The target was a SirA family protein from Bacillota.

Target sequence: MEAVVDARGLMCPEPVLLTRRELQRLKKGKVRVIVDAAAARDNVTRLAQHEGWRVSVREEGNTWLLILEKD

Starting antibody Fv, with the heavy (H:) and light (L:) chains each numbered sequentially: VH: QVHLQQSGAELLRPGTSVKMSCKASGYTFTSSYIGWTKQRPGHGLEWIGDIYPKNGRTNYNEKFKGKATLTADKSSSTAYMQFSSLTSEDSAIYYCARNGGHPGGGSAMDYWGQGTSVTVSS VL: DIILTQDELSNPVTSGESVSISCRSSKSLVFFEGKSLLNWFLQRPGQSPQLLIYLASRRASGVSDRFSGSGSGTDFTLEISRVKAEDVGVYYCQQDYELPPTFGGGTKLEIK

Modelled complex:
């Protein structure tokens, strides 16, 4: 089960809101979140970890790909 | 401009099924969920479920599992909802709406179709 | 499921007056950063719902500044200033906090 959240160009708190809804919809599996602000990266990371998802981050230029996983 | 065009009214017999459509235009169809809502007089608004057109992933309100089936056709930018085993309780107006991911709307249902009226009569 | 309760308006409203519509939630809607996941919709006669307010207090694009949302947690208010004929309809609150999203029973606004 996978989902993608493209939150580039969105301002606080929209990246976190979209990600949270996807975590609720999926419950477990893999969610890829794309953000273009460091605050969004940090806030999505904190949300995901609080909800029991593991987070890894890949950076490319001024964008970040967050990979959220839960078994 | 974002627009969701729903199929026309349906008059149906109990025990049959119905499939209604929601055609999207004015945005990238695969970028947002399409949610479906039931409105019946005296029962308010009830969320049925949603679908992510990019990959067809669905989520259902437990109340409608086994009753509603959501699908999407990327090539026609159209979402569909099918109800099976119709009863008088299914008589309602059904709305589709775009859900989430856009500036100024957050994750809310920001654009709605005009509704499809379904009447189930014996 | 989260239950949202909306009170009825006791009387039709005079054009040009202000009106408040209440919504109470059976569960706190405060998420992660103190924001409340409560939306307001208007359904005018014969029309589909229209998003007015999201995150309890933010106006949707194109919505008049006569509409103002407030509240947090479990108690929310929609304020409509200088009520106009075009404001007639049913106002619904809706929680976006958990699945399934749920709606209040609606509050009908009539003008005398």

All structures and binding effects described here were predicted by a model, and experiments might show something different.

## Design 1: L:L37I and L:Y97L

With L:L37I and L:Y97L, the design scored below the starting antibody, which remained the reference. L:L37, in CDR-L1, had rested against target L17. L:Y97, in CDR-L3, had lain along target R20 while its main chain hydrogen-bonded to R20 and Q24. The variant could not be placed reliably, so its contacts were unknown. Leucine keeps the main-chain groups but lacks a flat ring to lay against arginine, one possible cost.

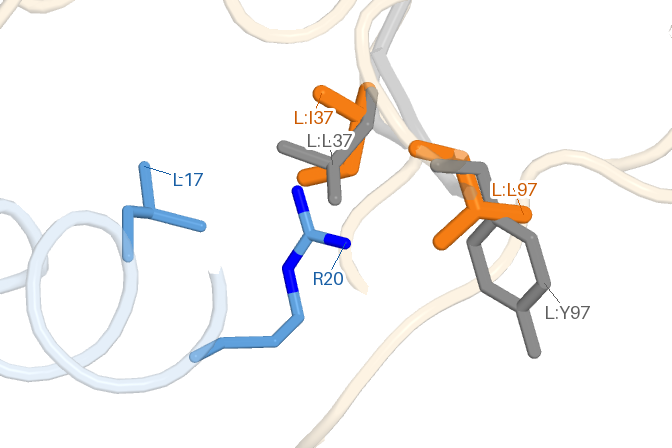
L:Y97L and L:L37I with target L17 and R20; old side chains are gray, new ones orange and target residues blue. Each close-up shows one of several predicted models, with close polar atoms joined by dashes; the discussion ignores those that don't recur across predictions.

## Design 2: H:P103N and L:L55R

The predicted effect of H:P103N with L:L55R was negative. H:P103, in CDR-H3, had only grazed target L10, whereas L:L55, in CDR-L2, had covered target P13 and L17. No dependable complex emerged. A charged arginine may have suited that nonpolar patch poorly, although removing the proline could also have loosened the heavy-chain loop.

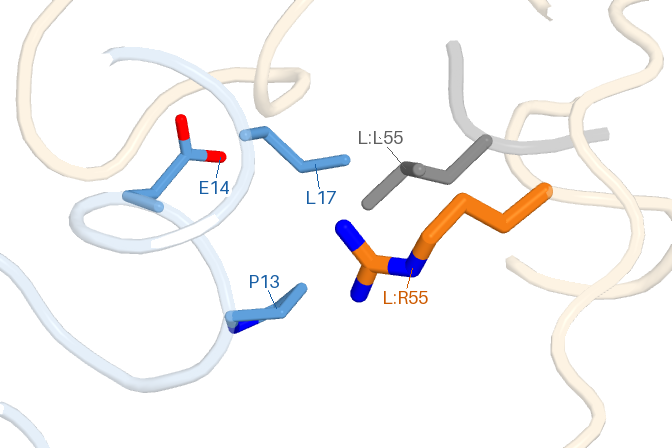
L:L55R beside target P13, E14 and L17.

## Design 3: L:R58M and L:Y97D

Combining L:R58M with L:Y97D gave a poorer predicted binder. L:R58 had sat at the fringe of CDR-L2, just reaching target C12 and P13. Aspartate at L:97 might in principle have paired with target R20, but it gave up the broad surface of the tyrosine. The binding geometry was too uncertain to show whether any such pair formed.

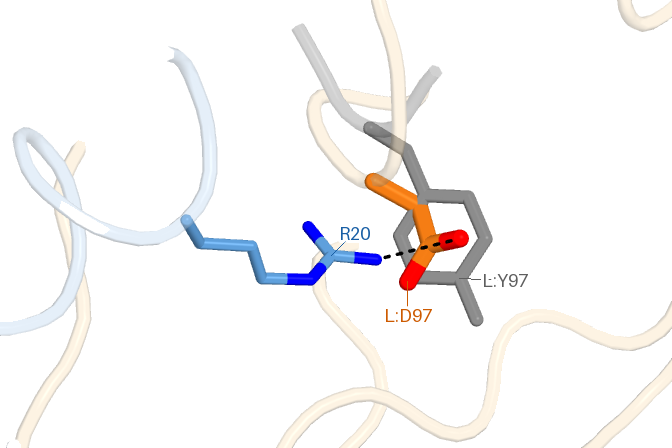
L:Y97D next to target R20.

## Design 4: H:N99S and L:L99F

H:N99S and L:L99F together scored far above the reference. L:F99 met the same target residues as the leucine had, R21, Q24 and R25, and its larger face may have covered their long side chains more fully. H:N99 had brushed target R25, while the smaller serine made no lasting contact.

Elsewhere, the main chain of H:G104 gained a hydrogen bond to target E14, H:S107 settled against R21 and L:F31 reached P13, while L:L55 lost touch with L17. The benefit could thus have come from the ring, a resettled CDR-H3 or both. This design became the reference.

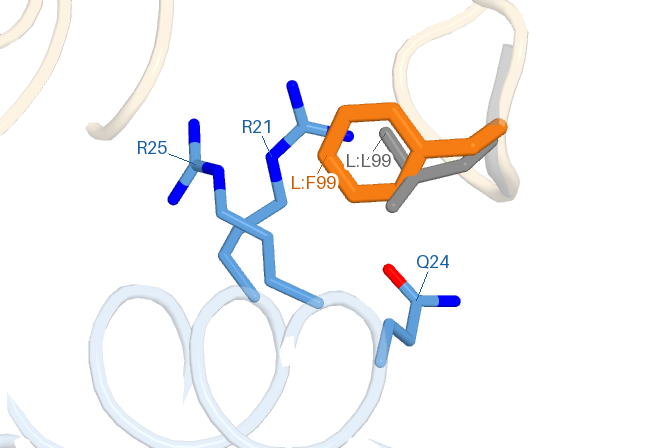
L:L99F among target R21, Q24 and R25.

## Design 5: L:D96T and L:Y97W

The pair L:D96T and L:Y97W had a strongly negative predicted effect. L:D96 had held target R21 through a salt bridge and a main-chain hydrogen bond, and threonine could not supply the charge. Tryptophan kept an aromatic ring at L:97 but may have been too bulky for the place beside target R20. With no trustworthy placement of the variant, the two explanations could not be separated.

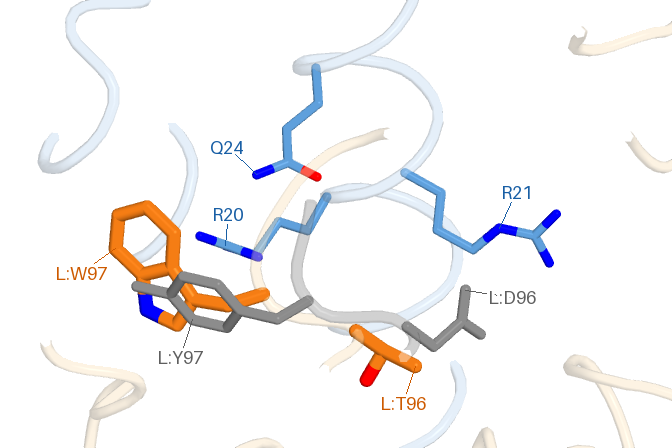
L:Y97W and L:D96T with target R20, R21 and Q24.

## Design 6: H:G101L and L:R58K

A design carrying H:G101L and L:R58K scored far below the reference. H:G101 had made marginal contact with target L18, and L:R58 had donated a hydrogen bond to the main chain of target C12. The model found no convincing complex. Leucine may have crowded CDR-H3 or changed its bend, and lysine, though still positive, has less reach than arginine.

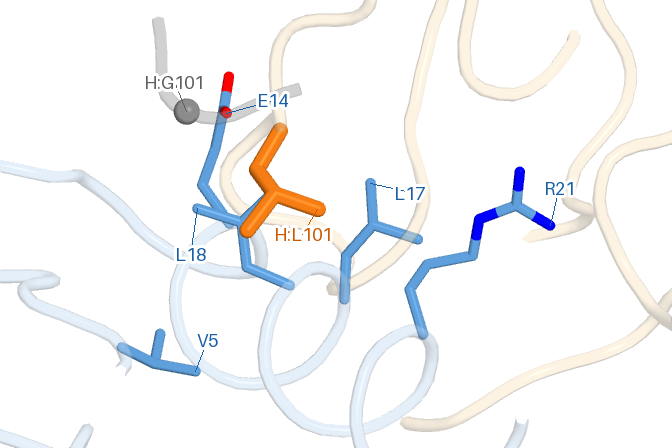
H:G101L, laid onto the reference pose, with target V5, E14, L17, L18 and R21.

## Design 7: H:G101P and H:G105N

Replacing two CDR-H3 glycines, through H:G101P and H:G105N, produced a better predicted binder. H:P101 rested against target L18, which the glycine had scarcely reached. Proline offers a compact nonpolar surface and restricts the main chain, so it may also have steadied the loop. H:G105 had skimmed target E14, and the asparagine found no stable partner.

The gain came despite the loss of the H:G104 hydrogen bond to target E14 and of the contacts of H:P103 with L10 and H:S107 with L17. Both mutations were carried into the new reference.

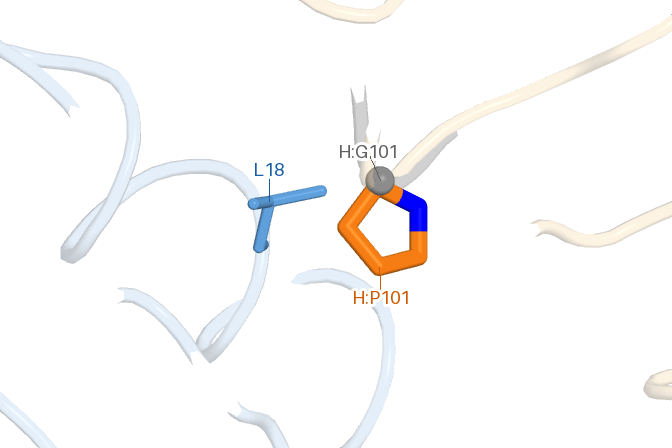
H:G101P beside target L18.

## Design 8: H:Y33F and L:F99I

For H:Y33F with L:F99I, the predicted effect was large and negative. H:Y33, in CDR-H1, had touched target E22 and R25 and hydrogen-bonded to E22. Phenylalanine, lacking the hydroxyl, kept only R25. L:I99 still met target R21 and R25 but no longer Q24, and L:F31 slipped off P13. Both mutations trimmed the hold on the same target helix, and either could have accounted for the drop.

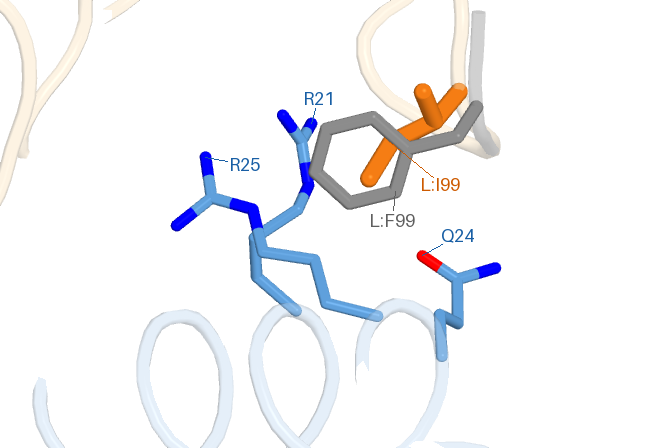
L:F99I with target R21, Q24 and R25.

## Design 9: H:G106K and L:Y97Q

H:G106K and L:Y97Q made a much poorer predicted binder. H:G106 had been in light contact with target E14 and L17. Lysine might have complemented E14, but a long side chain may not have fitted at this point in the loop. Glutamine meanwhile removed the ring lying along target R20. The resulting complex was too uncertain for its contacts to be read.

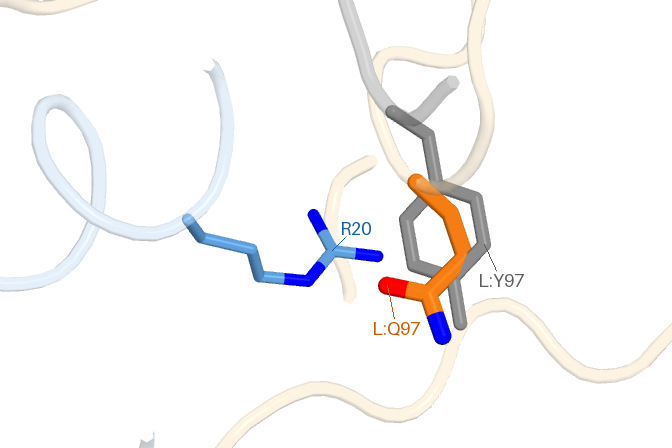
L:Y97Q near target R20.

## Design 10: H:G106R and L:Y97L

Mutating the same positions to give H:G106R and L:Y97L also scored far below the reference, again without a reliable pose. Neither a polar nor an aliphatic replacement for the tyrosine facing target R20 had worked alongside a basic residue at H:106. This was consistent with a need for the tyrosine, for the glycine near target E14 and L17, or for both.

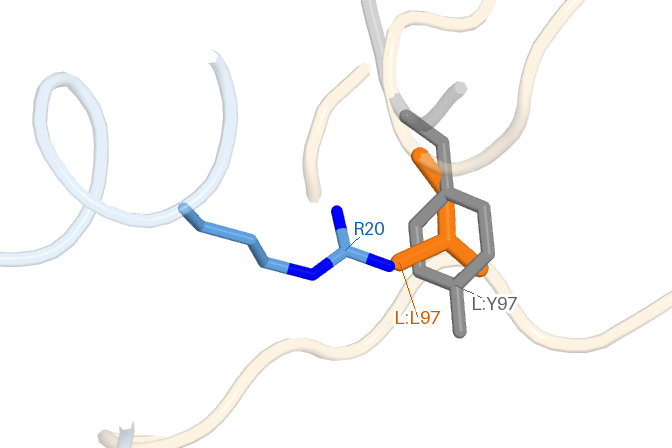
L:Y97L alongside target R20.

## Design 11: H:R57S and L:F99Y

The predicted effect of H:R57S and L:F99Y was strongly negative. H:R57, in CDR-H2, had leaned on target L26, whereas the short serine only brushed M1. L:Y99 stayed against target Q24 and R25 and added a hydrogen bond to R25, but lost the contact with R21. L:F31 also left target P13. The added hydrogen bond apparently did not make up for the lost packing.

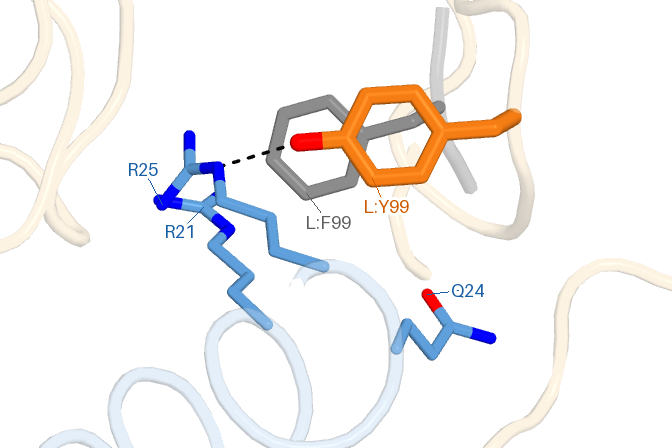
L:F99Y with target R21, Q24 and R25.

## Design 12: H:S107W and L:F31L

With H:S107W and L:F31L, the antibody was a far poorer predicted binder. H:S107 had hydrogen-bonded to target E14, and L:F31, in CDR-L1, had spread across target P13, V16, L17 and R20. No credible arrangement was found for the variant. Tryptophan replaced a small hydroxyl-bearing residue with a bulky one, and the branched leucine may have covered the target patch less well.

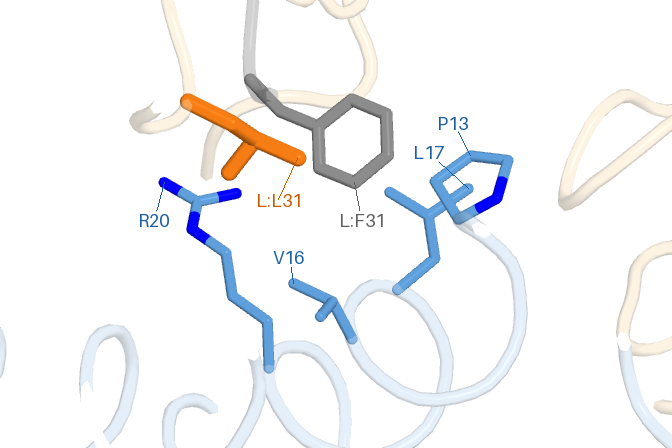
L:F31L against target P13, V16, L17 and R20.

## Design 13: L:F31M, L:F32Y, L:R58G and L:F99E

The light-chain mutations L:F31M, L:F32Y, L:R58G and L:F99E together had a large positive predicted effect. The flexible L:M31 kept target P13, L17 and R20, though not V16, so a ring was not essential there. L:F32 had touched target P13, V16 and N43, whereas L:Y32 lay against R46, L47 and H50. L:G58 gave up the arginine's faint contact with target C12 and P13. L:E99 exchanged the phenylalanine's wider coverage for a salt bridge with target R25, while still lying against that side chain.

Target R21 changed partners. It lost its salt bridge with L:D96, but gained packing from H:Y33 and hydrogen bonds from H:S99 and the H:G100 main chain. H:Y33 left target R25, and L:K35 left P13. Better charge matching and the regrouping around R21 were plausible causes, though no single mutation could be credited. All four passed into the new reference.

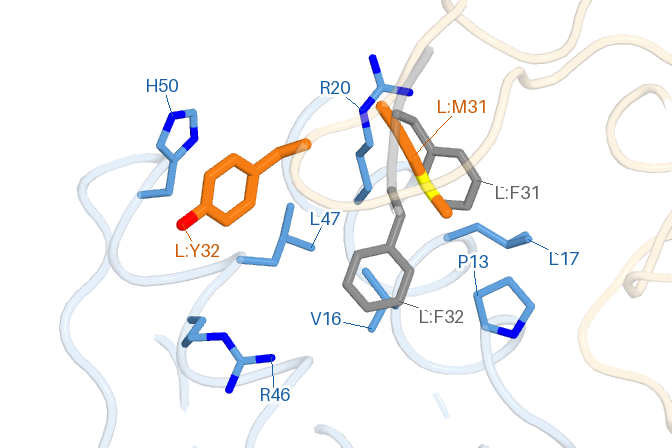
L:F31M and L:F32Y with target P13, V16, L17, R20, R46, L47 and H50.

## Design 14: H:S99H and H:S107Y

H:S99H combined with H:S107Y scored far below the reference. Histidine preserved the hydrogen bond to target R21, and tyrosine extended the serine's contact with L18 to L17 and R21. H:Y33 and H:N59 gained hydrogen bonds to target R25, and H:D50 a salt bridge with R21.

However, the main-chain bonds from H:G100 to target R21 and from H:G106 to E14 disappeared, as did the contact of H:P103 with L10. The larger side chains may have displaced CDR-H3, costing more than the new interactions returned.

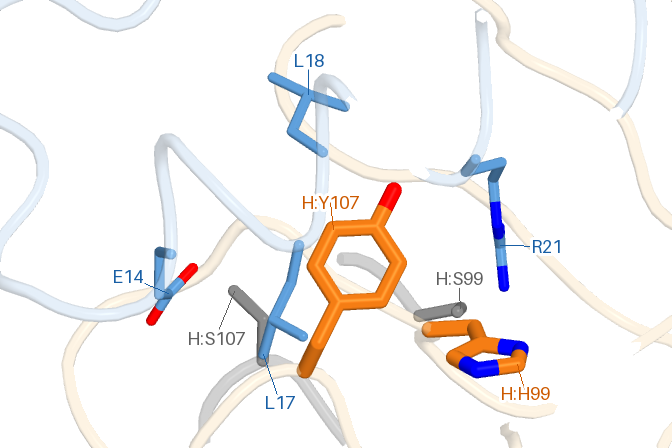
H:S107Y and H:S99H with target E14, L17, L18 and R21, the old binder laid onto the new pose.

## Design 15: H:S99V and H:N105D

Introducing H:S99V and H:N105D gave a much poorer predicted binder. Valine could not reproduce the serine's hydrogen bond and hardly reached target R21. H:N105 had grazed target E14, while the aspartate made no persistent contact, perhaps because the like charges repelled. L:L37 gained contact with target R20, but H:S107 lost L18 and L:M31 lost P13, suggesting a disturbance beyond the mutated sites.

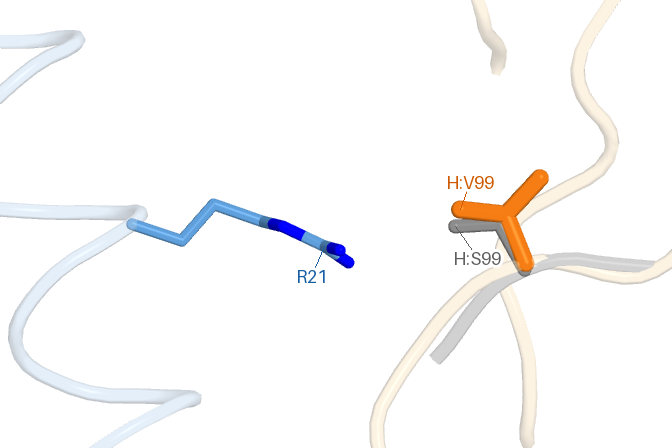
H:S99V near target R21, the old binder laid onto the new pose.

## Design 16: H:G100Q and H:P101V

The predicted effect of H:G100Q with H:P101V was strongly negative. These neighbors had supplied a main-chain hydrogen bond to target R21 and a nonpolar contact with L18, and the variant had no well-defined pose. Glycine allows bends that other residues resist, while proline fixes its local geometry, so replacing both may have reshaped the loop even though valine is also nonpolar.

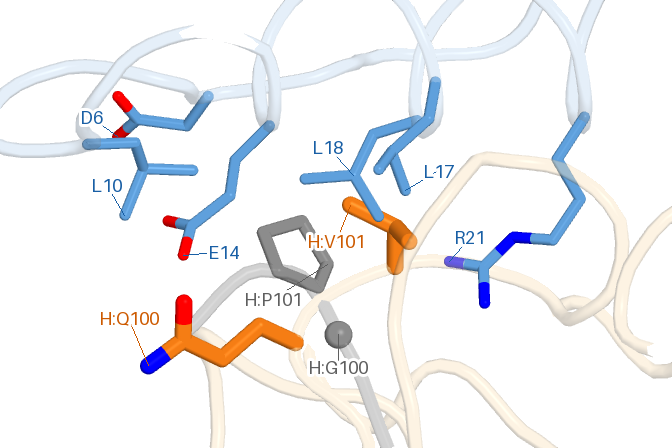
H:P101V and H:G100Q, laid onto the reference pose, with target D6, L10, E14, L17, L18 and R21.

## Design 17: H:G100I, H:P101E, H:S107Y and L:Y97L

A design with H:G100I, H:P101E, H:S107Y and L:Y97L scored far below the reference. It altered the glycine bonded to target R21, both the proline and the serine resting on L18, and the tyrosine along R20. The complex could not be modelled with confidence. Added bulk in CDR-H3 and a charge beside the nonpolar L18 were among several possible causes.

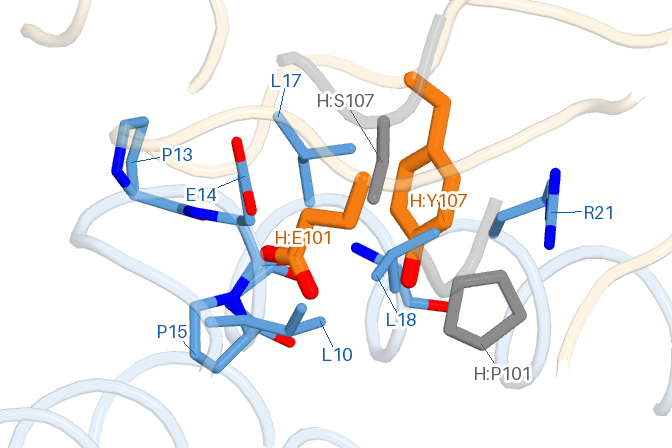
H:S107Y and H:P101E, laid onto the reference pose, with target L10, P13, E14, P15, V16, L17, L18 and R21.

## What the predictions favored

Design 13 was the best overall, a far better predicted binder than the start, with a confidently modelled interface. It differed from the starting antibody by H:N99S, H:G101P, H:G105N, L:F31M, L:F32Y, L:R58G and L:L99E.

Final sequence: VH: QVHLQQSGAELLRPGTSVKMSCKASGYTFTSSYIGWTKQRPGHGLEWIGDIYPKNGRTNYNEKFKGKATLTADKSSSTAYMQFSSLTSEDSAIYYCARSGPHPGNGSAMDYWGQGTSVTVSS VL: DIILTQDELSNPVTSGESVSISCRSSKSLVMYEGKSLLNWFLQRPGQSPQLLIYLASGRASGVSDRFSGSGSGTDFTLEISRVKAEDVGVYYCQQDYEEPPTFGGGTKLEIK

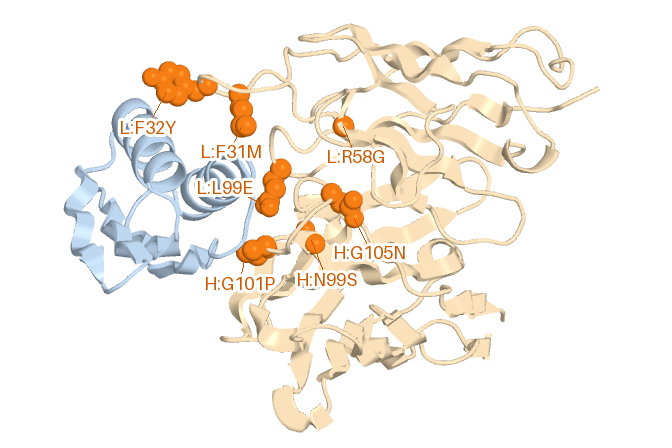
The whole final complex, with the target pale blue, the binder pale orange and side chains that differ from the start as orange spheres.

The predictions favored nonpolar cover for the target's hydrophobic patch: L:M31, L:L37 and L:L55 around P13 and L17, H:P101 on L18 and H:P103 on L10. Aromatic rings suited the long basic side chains, with L:Y97 along target R20, H:Y33 against R21 and L:Y32 against R46, L47 and H50.

Around these, they favored matched charges and hydrogen bonds. H:D50 and L:E99 paired with target R25, L:E33 with R46, and H:R57 with E22, which also accepted a hydrogen bond from H:Y33. CDR-H3 did best with small residues: serine at H:99 bonding to target R21, serine at H:107 beside L18, and glycines at H:100 and H:106, whose main chains bonded to R21 and E14.

The changes to avoid were bulky side chains at those CDR-H3 positions, charges facing the hydrophobic patch, loss of the H:Y33 or H:S99 hydroxyl, and replacement of L:Y97, which accompanied a poorer prediction every time. Since mutations were always made in combination, each of these preferences remained an inference.